# Shaping a minibinder against pyocin activator protein PrtN

The target is pyocin activator protein PrtN from Pseudomonadota: MDTAFLLMAMYSGRPIIPAEEVAKGFFGLTTDKFVRKVSAGDIALPLVRMEASQKCAKGVHLNDLAAYLDERRAAAVKECQQLHGKGRFG

The starting minibinder is: SLLRRMRRFLRRLRRKQKRIIKRRARERYPDEDDDDVDDLVDDFLDDIFDLADEIVTMQIENGGGGLLDEDEIEDGFNAAEDAFLERFLALANQ

Folding the sequences together gives this model.
Amino acid sequence: MDTAFLLMAMYSGRPIIPAEEVAKGFFGLTTDKFVRKVSAGDIALPLVRMEASQKCAKGVHLNDLAAYLDERRAAAVKECQQLHGKGRFG
Amino acid sequence: SLLRRMRRFLRRLRRKQKRIIKRRARERYPDEDDDDVDDLVDDFLDDIFDLADEIVTMQIENGGGGLLDEDEIEDGFNAAEDAFLERFLALANQ
């Protein structure tokens, strides 16, 4: 699965996606709640700071988002296989 | 609905990208059967666009449908044609 190439196309080649877009689109969370969950270790996504300051805009690198989506898909496929036996992943 | 509109958009974009990438892939594999090259391109792009459908569906269900911009997405895919071709070629040569 070439998730990173898809995301590159969908986001017009932007290597860093703003945390607000990731939080809303991929998690259904407010930015603050998303950042707190990442900081707490509940969401395994690195945050990229746009500046060195403590209060800076944050983003998610495309490659890290792609890896996260691939991991979540793999976990879902494993769960599906457990419920339905040896179903072939297509 | 927004989901139906986005699925229609993605189907059109999938067809366009298949035409473009198939033409270019055949030029890079002149000794291979065109049908065999086309089948590999279909598999490659169908996987990508099936994922695109899943992501768009998730974004709409999460209430993020306002973040979806068809023109930006199409422009992004048009700009990525060389990268898709090179990725396909890399996978086909494994």

All structures and effects here are computed predictions, and none has been confirmed by experiment.

## Helices 2 and 3 against the target

The first round combines the binder replacements L51I, G76L, F77M and F84Y, and predicted affinity decreases sharply. In the starting design, L51 on helix 2 lies against target M1, T3 and L6. On helix 3, F77 and F84 together cover target F5, L6 and A9, while G76 grazes target A9 and S12. The variant cannot be placed reliably, so no single replacement can be blamed. The starting design remains the current lead.

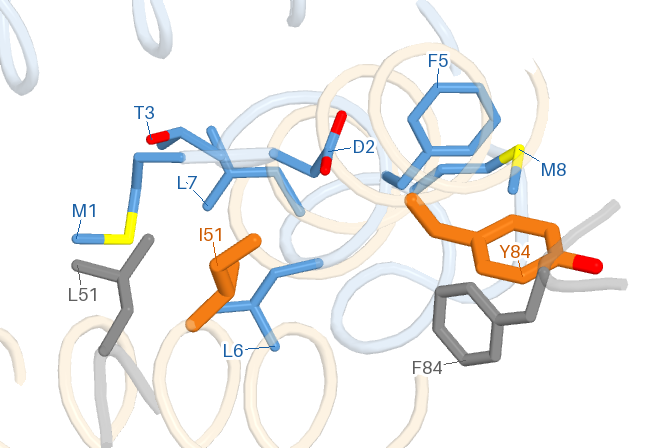
F84Y and L51I are overlaid on the earlier pose near target M1, F5 and L6, with old side chains gray, new ones orange and target residues blue. Throughout, dashed lines are the polar contacts of just the one model drawn; the text follows the consensus of the predictions, so the two can differ.

Q59F, on helix 2, is expected to reduce affinity greatly. The glutamine hydrogen-bonds to target Y11 and rests against target G25. Phenylalanine cannot make that bond, which may be why this version of the binder finds no dependable pose.

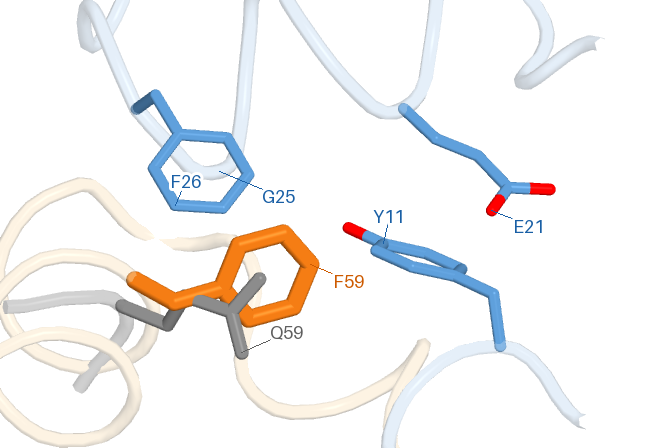
Q59F is shown with target Y11, G25 and F26.

## Around target D2

With F44W, also on helix 2, predicted affinity increases. Phenylalanine only brushes target D2, whereas tryptophan hydrogen-bonds to it. The indole ring keeps the position aromatic and adds an NH donor suited to an aspartate, the likely source of the gain. Nearby, binder F84 gains contact with target M8, and binder A83 eases away from target F5. This design becomes the current lead.

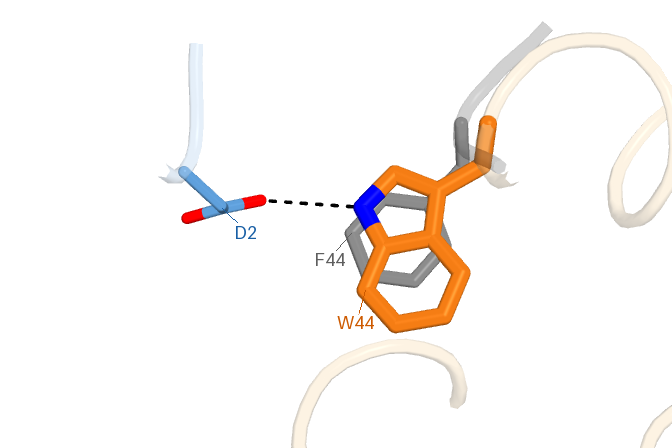
F44W is shown beside target D2.

The next round pairs I21M with the reversal W44F, and predicted affinity decreases. Position 21, on helix 1, makes no lasting target contact with either side chain. The reversal removes the hydrogen bond to target D2, making it the more probable cause, and binder F84 also loses target M8. W44 stays.

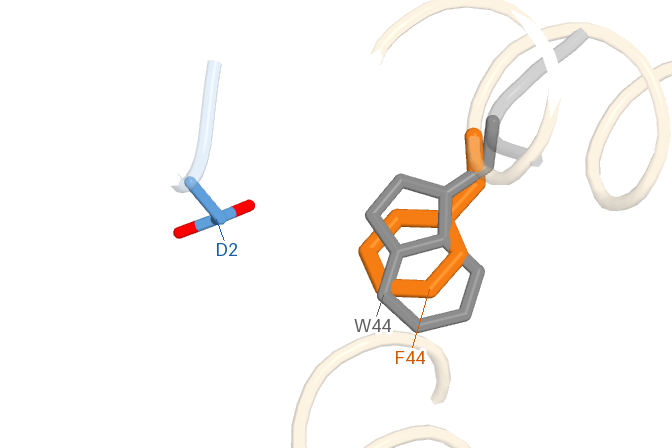
W44F is shown beside target D2.

## The patch at target G25 and F26

Together, I55F, M58Q, Q59R and A83W are expected to reduce affinity severely. In the current lead, I55 and M58 share target F26, Q59 bonds to target Y11, and A83 skims target F5 and M8. Added bulk and polarity could disrupt these largely nonpolar contacts, but the variant has no trustworthy pose in which to check.

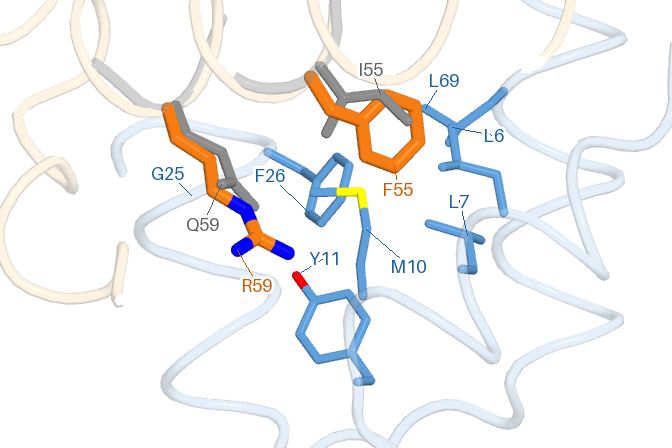
I55F and Q59R are overlaid on the earlier pose near target M10, Y11 and F26.

Q59F returns alongside F84G, and predicted affinity increases. F59 gives up the hydrogen bond to target Y11 but lies against both G25 and F26 of the target. Glycine at 84 surrenders most of the old ring's contact with target F5, M8 and A9, while binder W44 and A80 now meet F5. Both replacements join the current lead.

The same Q59F was very costly in the starting design, so its effect appears to depend on W44, G84 or both. Perhaps removing a large ring from helix 3 lets the helices settle differently.

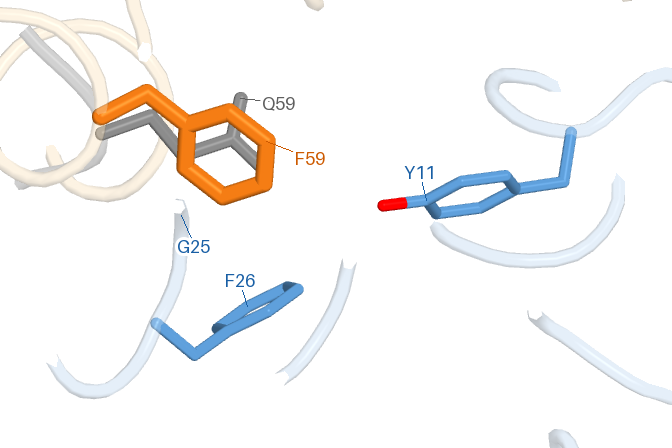
Q59F is shown among target Y11, G25 and F26.

A52I, I55V, F59H and F77I bring a large decrease in predicted affinity. The lead's A52 and F77 meet target L6, I55 spans target M10 and F26, and F59 covers target G25 and F26. Reshaping three nonpolar side chains and making the fourth more polar may spoil that fit, though no reliable pose emerges to confirm it.

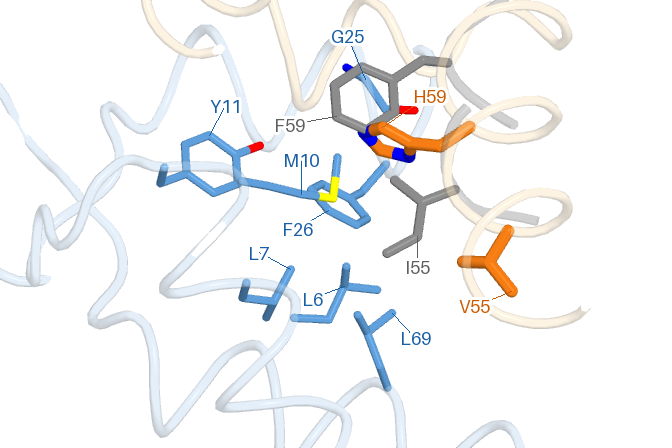
I55V and F59H are overlaid on the earlier pose near target M10, G25 and F26.

## The binder's loop and the surface around target F5

Predicted affinity decreases steeply with G64A and A80L. G64, in the binder's loop, grazes target K24, and A80 sits against target F5. Leucine may be too large for that spot, or alanine may restrict a loop that needs glycine's flexibility. The variant's placement is too uncertain to tell.

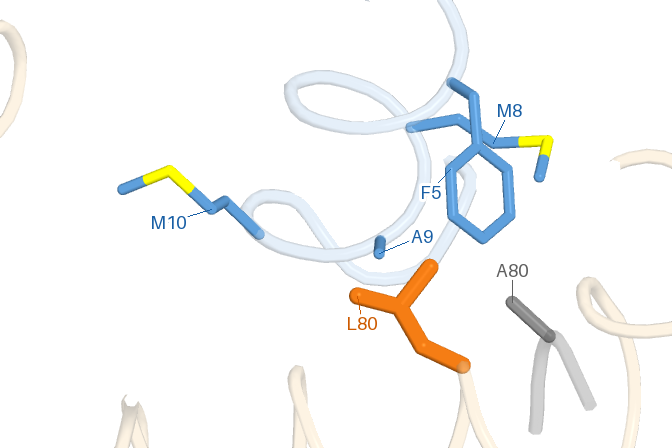
A80L is overlaid on the earlier pose near target F5, M8 and A9.

Pairing I48L with G64A is also expected to reduce affinity greatly. The binder shifts on the target: I48 touched target D2, F5 and L6, but L48 keeps only F5. In the loop, A64 has no steady contact and L67 loses target K24. G64A is common to this round and the previous one, which casts suspicion on it without isolating it.

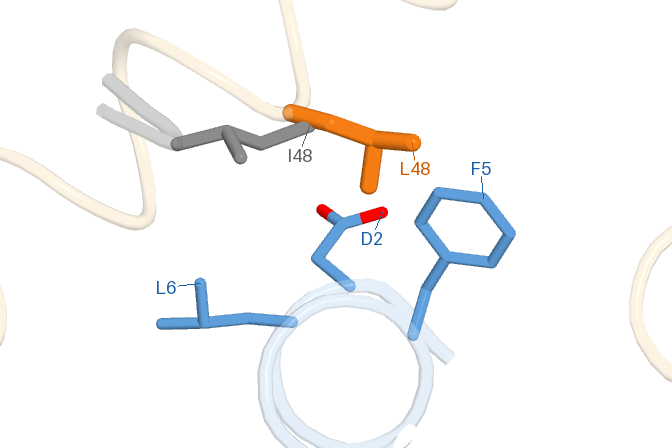
I48L is shown with target D2, F5 and L6.

M58Q, N62S, L67Q and A80Y follow, and predicted affinity decreases sharply. In the lead, M58 touches target F26, N62 hydrogen-bonds to the backbone of target G25, and L67 lies along target E21 and K24. Serine may be too short for that bond, the glutamines less suited to nonpolar contact, and tyrosine too bulky beside target F5. Without a credible pose, these remain guesses.

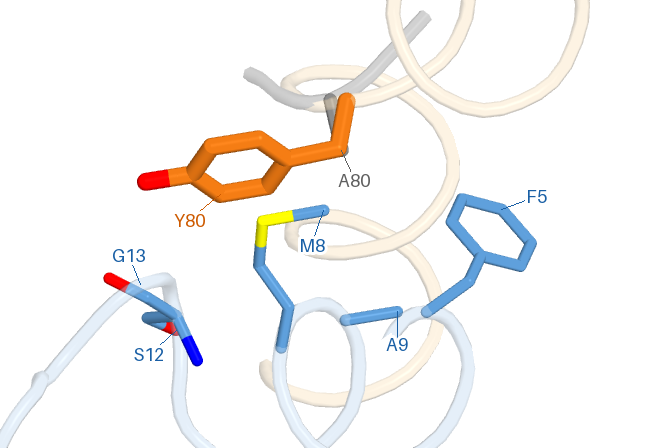
A80Y is shown with target F5, M8, A9 and S12.

The combination of I48L, L51V, E72A and L91Y is expected to enhance affinity. L48 retains target D2, F5 and L6, so leucine itself is tolerated here. The smaller V51 keeps target L6 and trades target T3 for M1 and R73, while binder W44 fits more closely against target D2. Position 72 loses its backbone hydrogen bond to target S12, and position 91 loses its faint contact with target D2. Better seating of helix 2 is a plausible explanation, although no replacement can claim the credit alone. All four are carried forward.

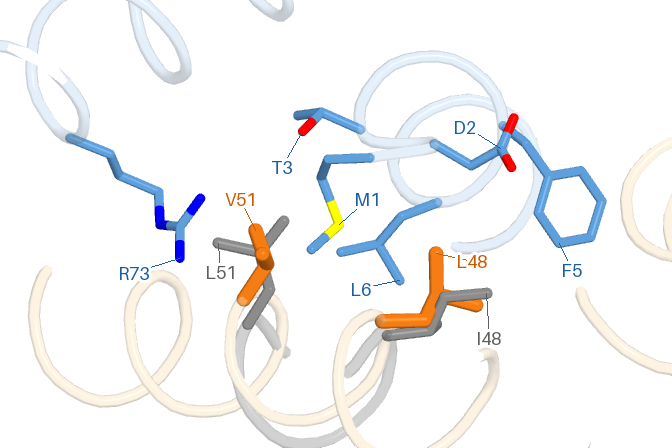
I48L and L51V are shown with target M1, D2, F5, L6 and R73.

## Along helix 2 and into the loop

With F59V, L67Y, A83L and R87T, predicted affinity decreases. V59 reaches target G25 but no longer F26, and the uncharged T87 still touches target D2 and F5 but loses the salt bridge to D2. Y67 and L83 keep their predecessors' partners. Packing also lapses between binder W44, I55 and F77 and target D2, M10 and L6, respectively, so the cost may be spread across the interface.

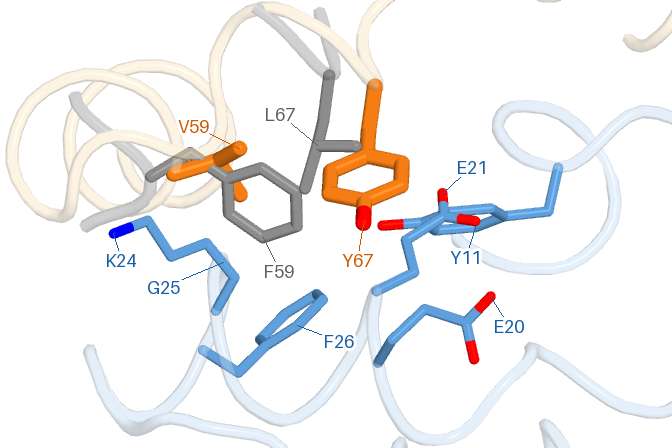
L67Y and F59V are shown with target E21, K24, G25 and F26.

On its own, I55F is expected to reduce affinity. Isoleucine contacts target M10 and F26, while the ring leaves M10 and reaches target T3, L6, L7, F26 and L69. Meanwhile, binder W44 loses its hydrogen bond and packing with target D2, and binder F77 loses target L6. The larger side chain seems to gain local contact at the expense of the wider fit.

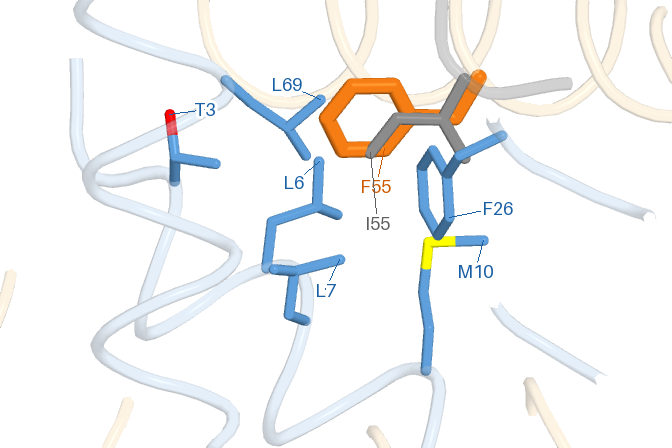
I55F is shown among target L6, L7, M10, F26 and L69.

V51M, A52W, N62V and G64Q produce a large decrease in predicted affinity. The lead's compact V51 and A52 both sit against target L6, where larger residues may not fit. Valine also lacks the amide that lets N62 bond to target G25, and the loop loses its glycine near target K24. No convincing pose is found, leaving the cause unresolved.

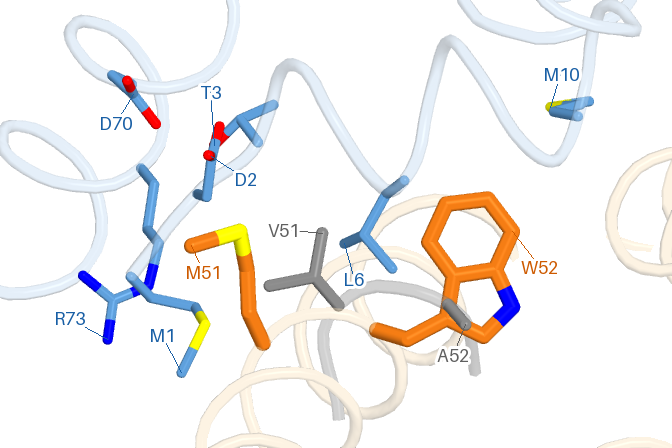
V51M and A52W are shown with target M1, L6, M10 and R73.

The single replacement L67R is expected to reduce affinity greatly. Leucine rests against target E21 and K24, whereas arginine merely grazes E21. Although those target residues are charged at their tips, their hydrocarbon stems offer a nonpolar surface that probably suits leucine. Arginine forms no salt bridge with E21 and may be repelled by K24.

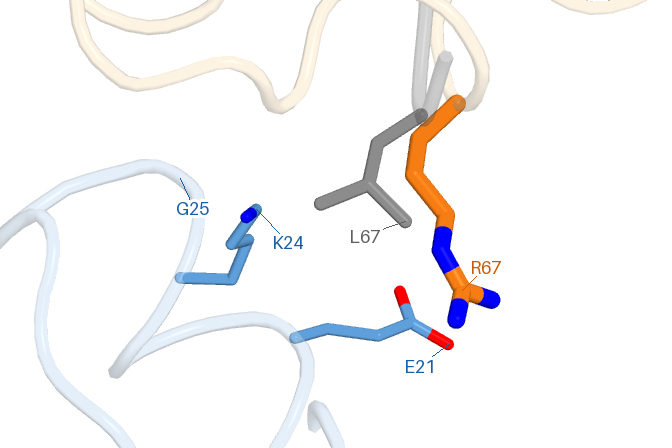
L67R is shown with target E21, K24 and G25.

For F59L alone, predicted affinity decreases sharply. Leucine touches target G25 and F26 just as phenylalanine does. Elsewhere, binder I55 loses target M10 and binder N62 gains packing against target G25. These modest changes do not explain so large a drop, though a flat ring may fit this patch better than a branched chain.

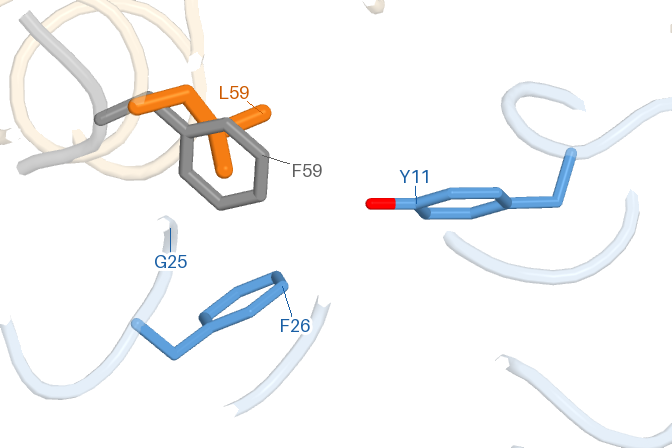
F59L is shown with target Y11, G25 and F26.

Combining L48M, A52V, F59L and N62L is expected to reduce affinity severely. In the lead, L48 and A52 converge on target L6, and F59 and N62 on target G25. The variant cannot be positioned with confidence. F59L is already costly alone, and a leucine side chain at 62 cannot hydrogen-bond to the target backbone, but their shares are unknown.

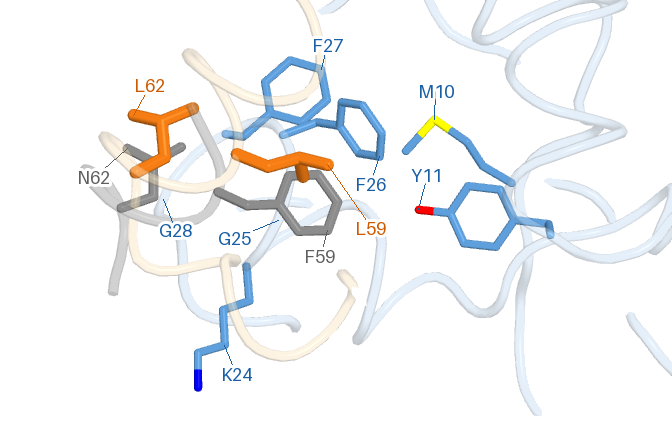
N62L and F59L are shown with target G25, F26 and G28.

With W44F and L48M, predicted affinity decreases. W44 bonds to target D2 and lies against both D2 and F5, while F44 holds no steady contact. M48 keeps target F5 and L6 but exchanges D2 for M1. Both positions thus let go of target D2, consistent with the earlier advantage of tryptophan at 44.

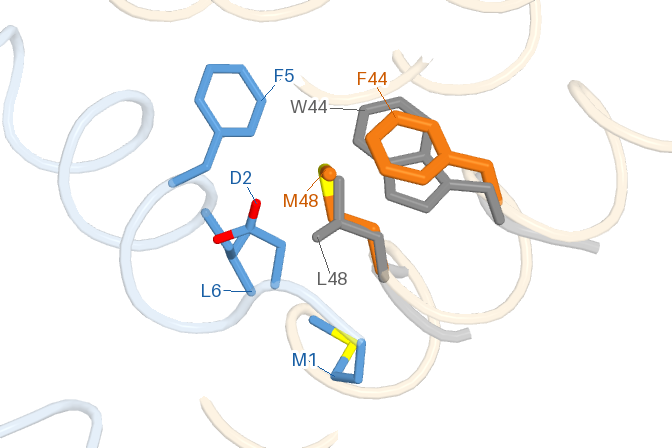
L48M and W44F are shown with target M1, D2, F5 and L6.

## The whole interface

The best design carries F44W, I48L, L51V, Q59F, E72A, F84G and L91Y, and its predicted affinity is far higher than that of the starting design.

Its sequence is: SLLRRMRRFLRRLRRKQKRIIKRRARERYPDEDDDDVDDLVDDWLDDLFDVADEIVTMFIENGGGGLLDEDAIEDGFNAAEDAGLERFLAYANQ

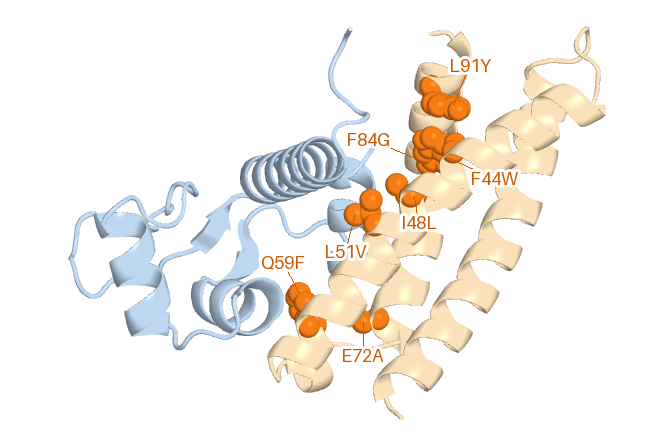
The final complex has the target in pale blue and the binder in pale orange, with side chains that differ from the start as orange spheres.

The predictions favor a nonpolar binder face with a few well-placed polar contacts. Aliphatic L48, V51 and A52 join aromatic F77 around target L6, while the small A80 and A83 meet target F5. Binder I55, M58 and F59 gather around target F26. Phenylalanine is preferred to leucine at 59, but it has been favorable only alongside W44 and G84. In the loop, leucine at 67 suits target E21 and K24.

Among the polar contacts, the best supported is tryptophan at 44 donating a hydrogen bond to target D2. The modelled complex also has salt bridges from binder R87 to target D2 and from binder E54 to target R73, plus a hydrogen bond from binder N62 to the backbone of target G25, none of them tested alone.

The predictions argue against phenylalanine at binder positions 44 and 55, and against arginine at 67. More tentatively, because the evidence comes from combined replacements, they also discourage enlarging A52 or A80 and replacing N62 or G64.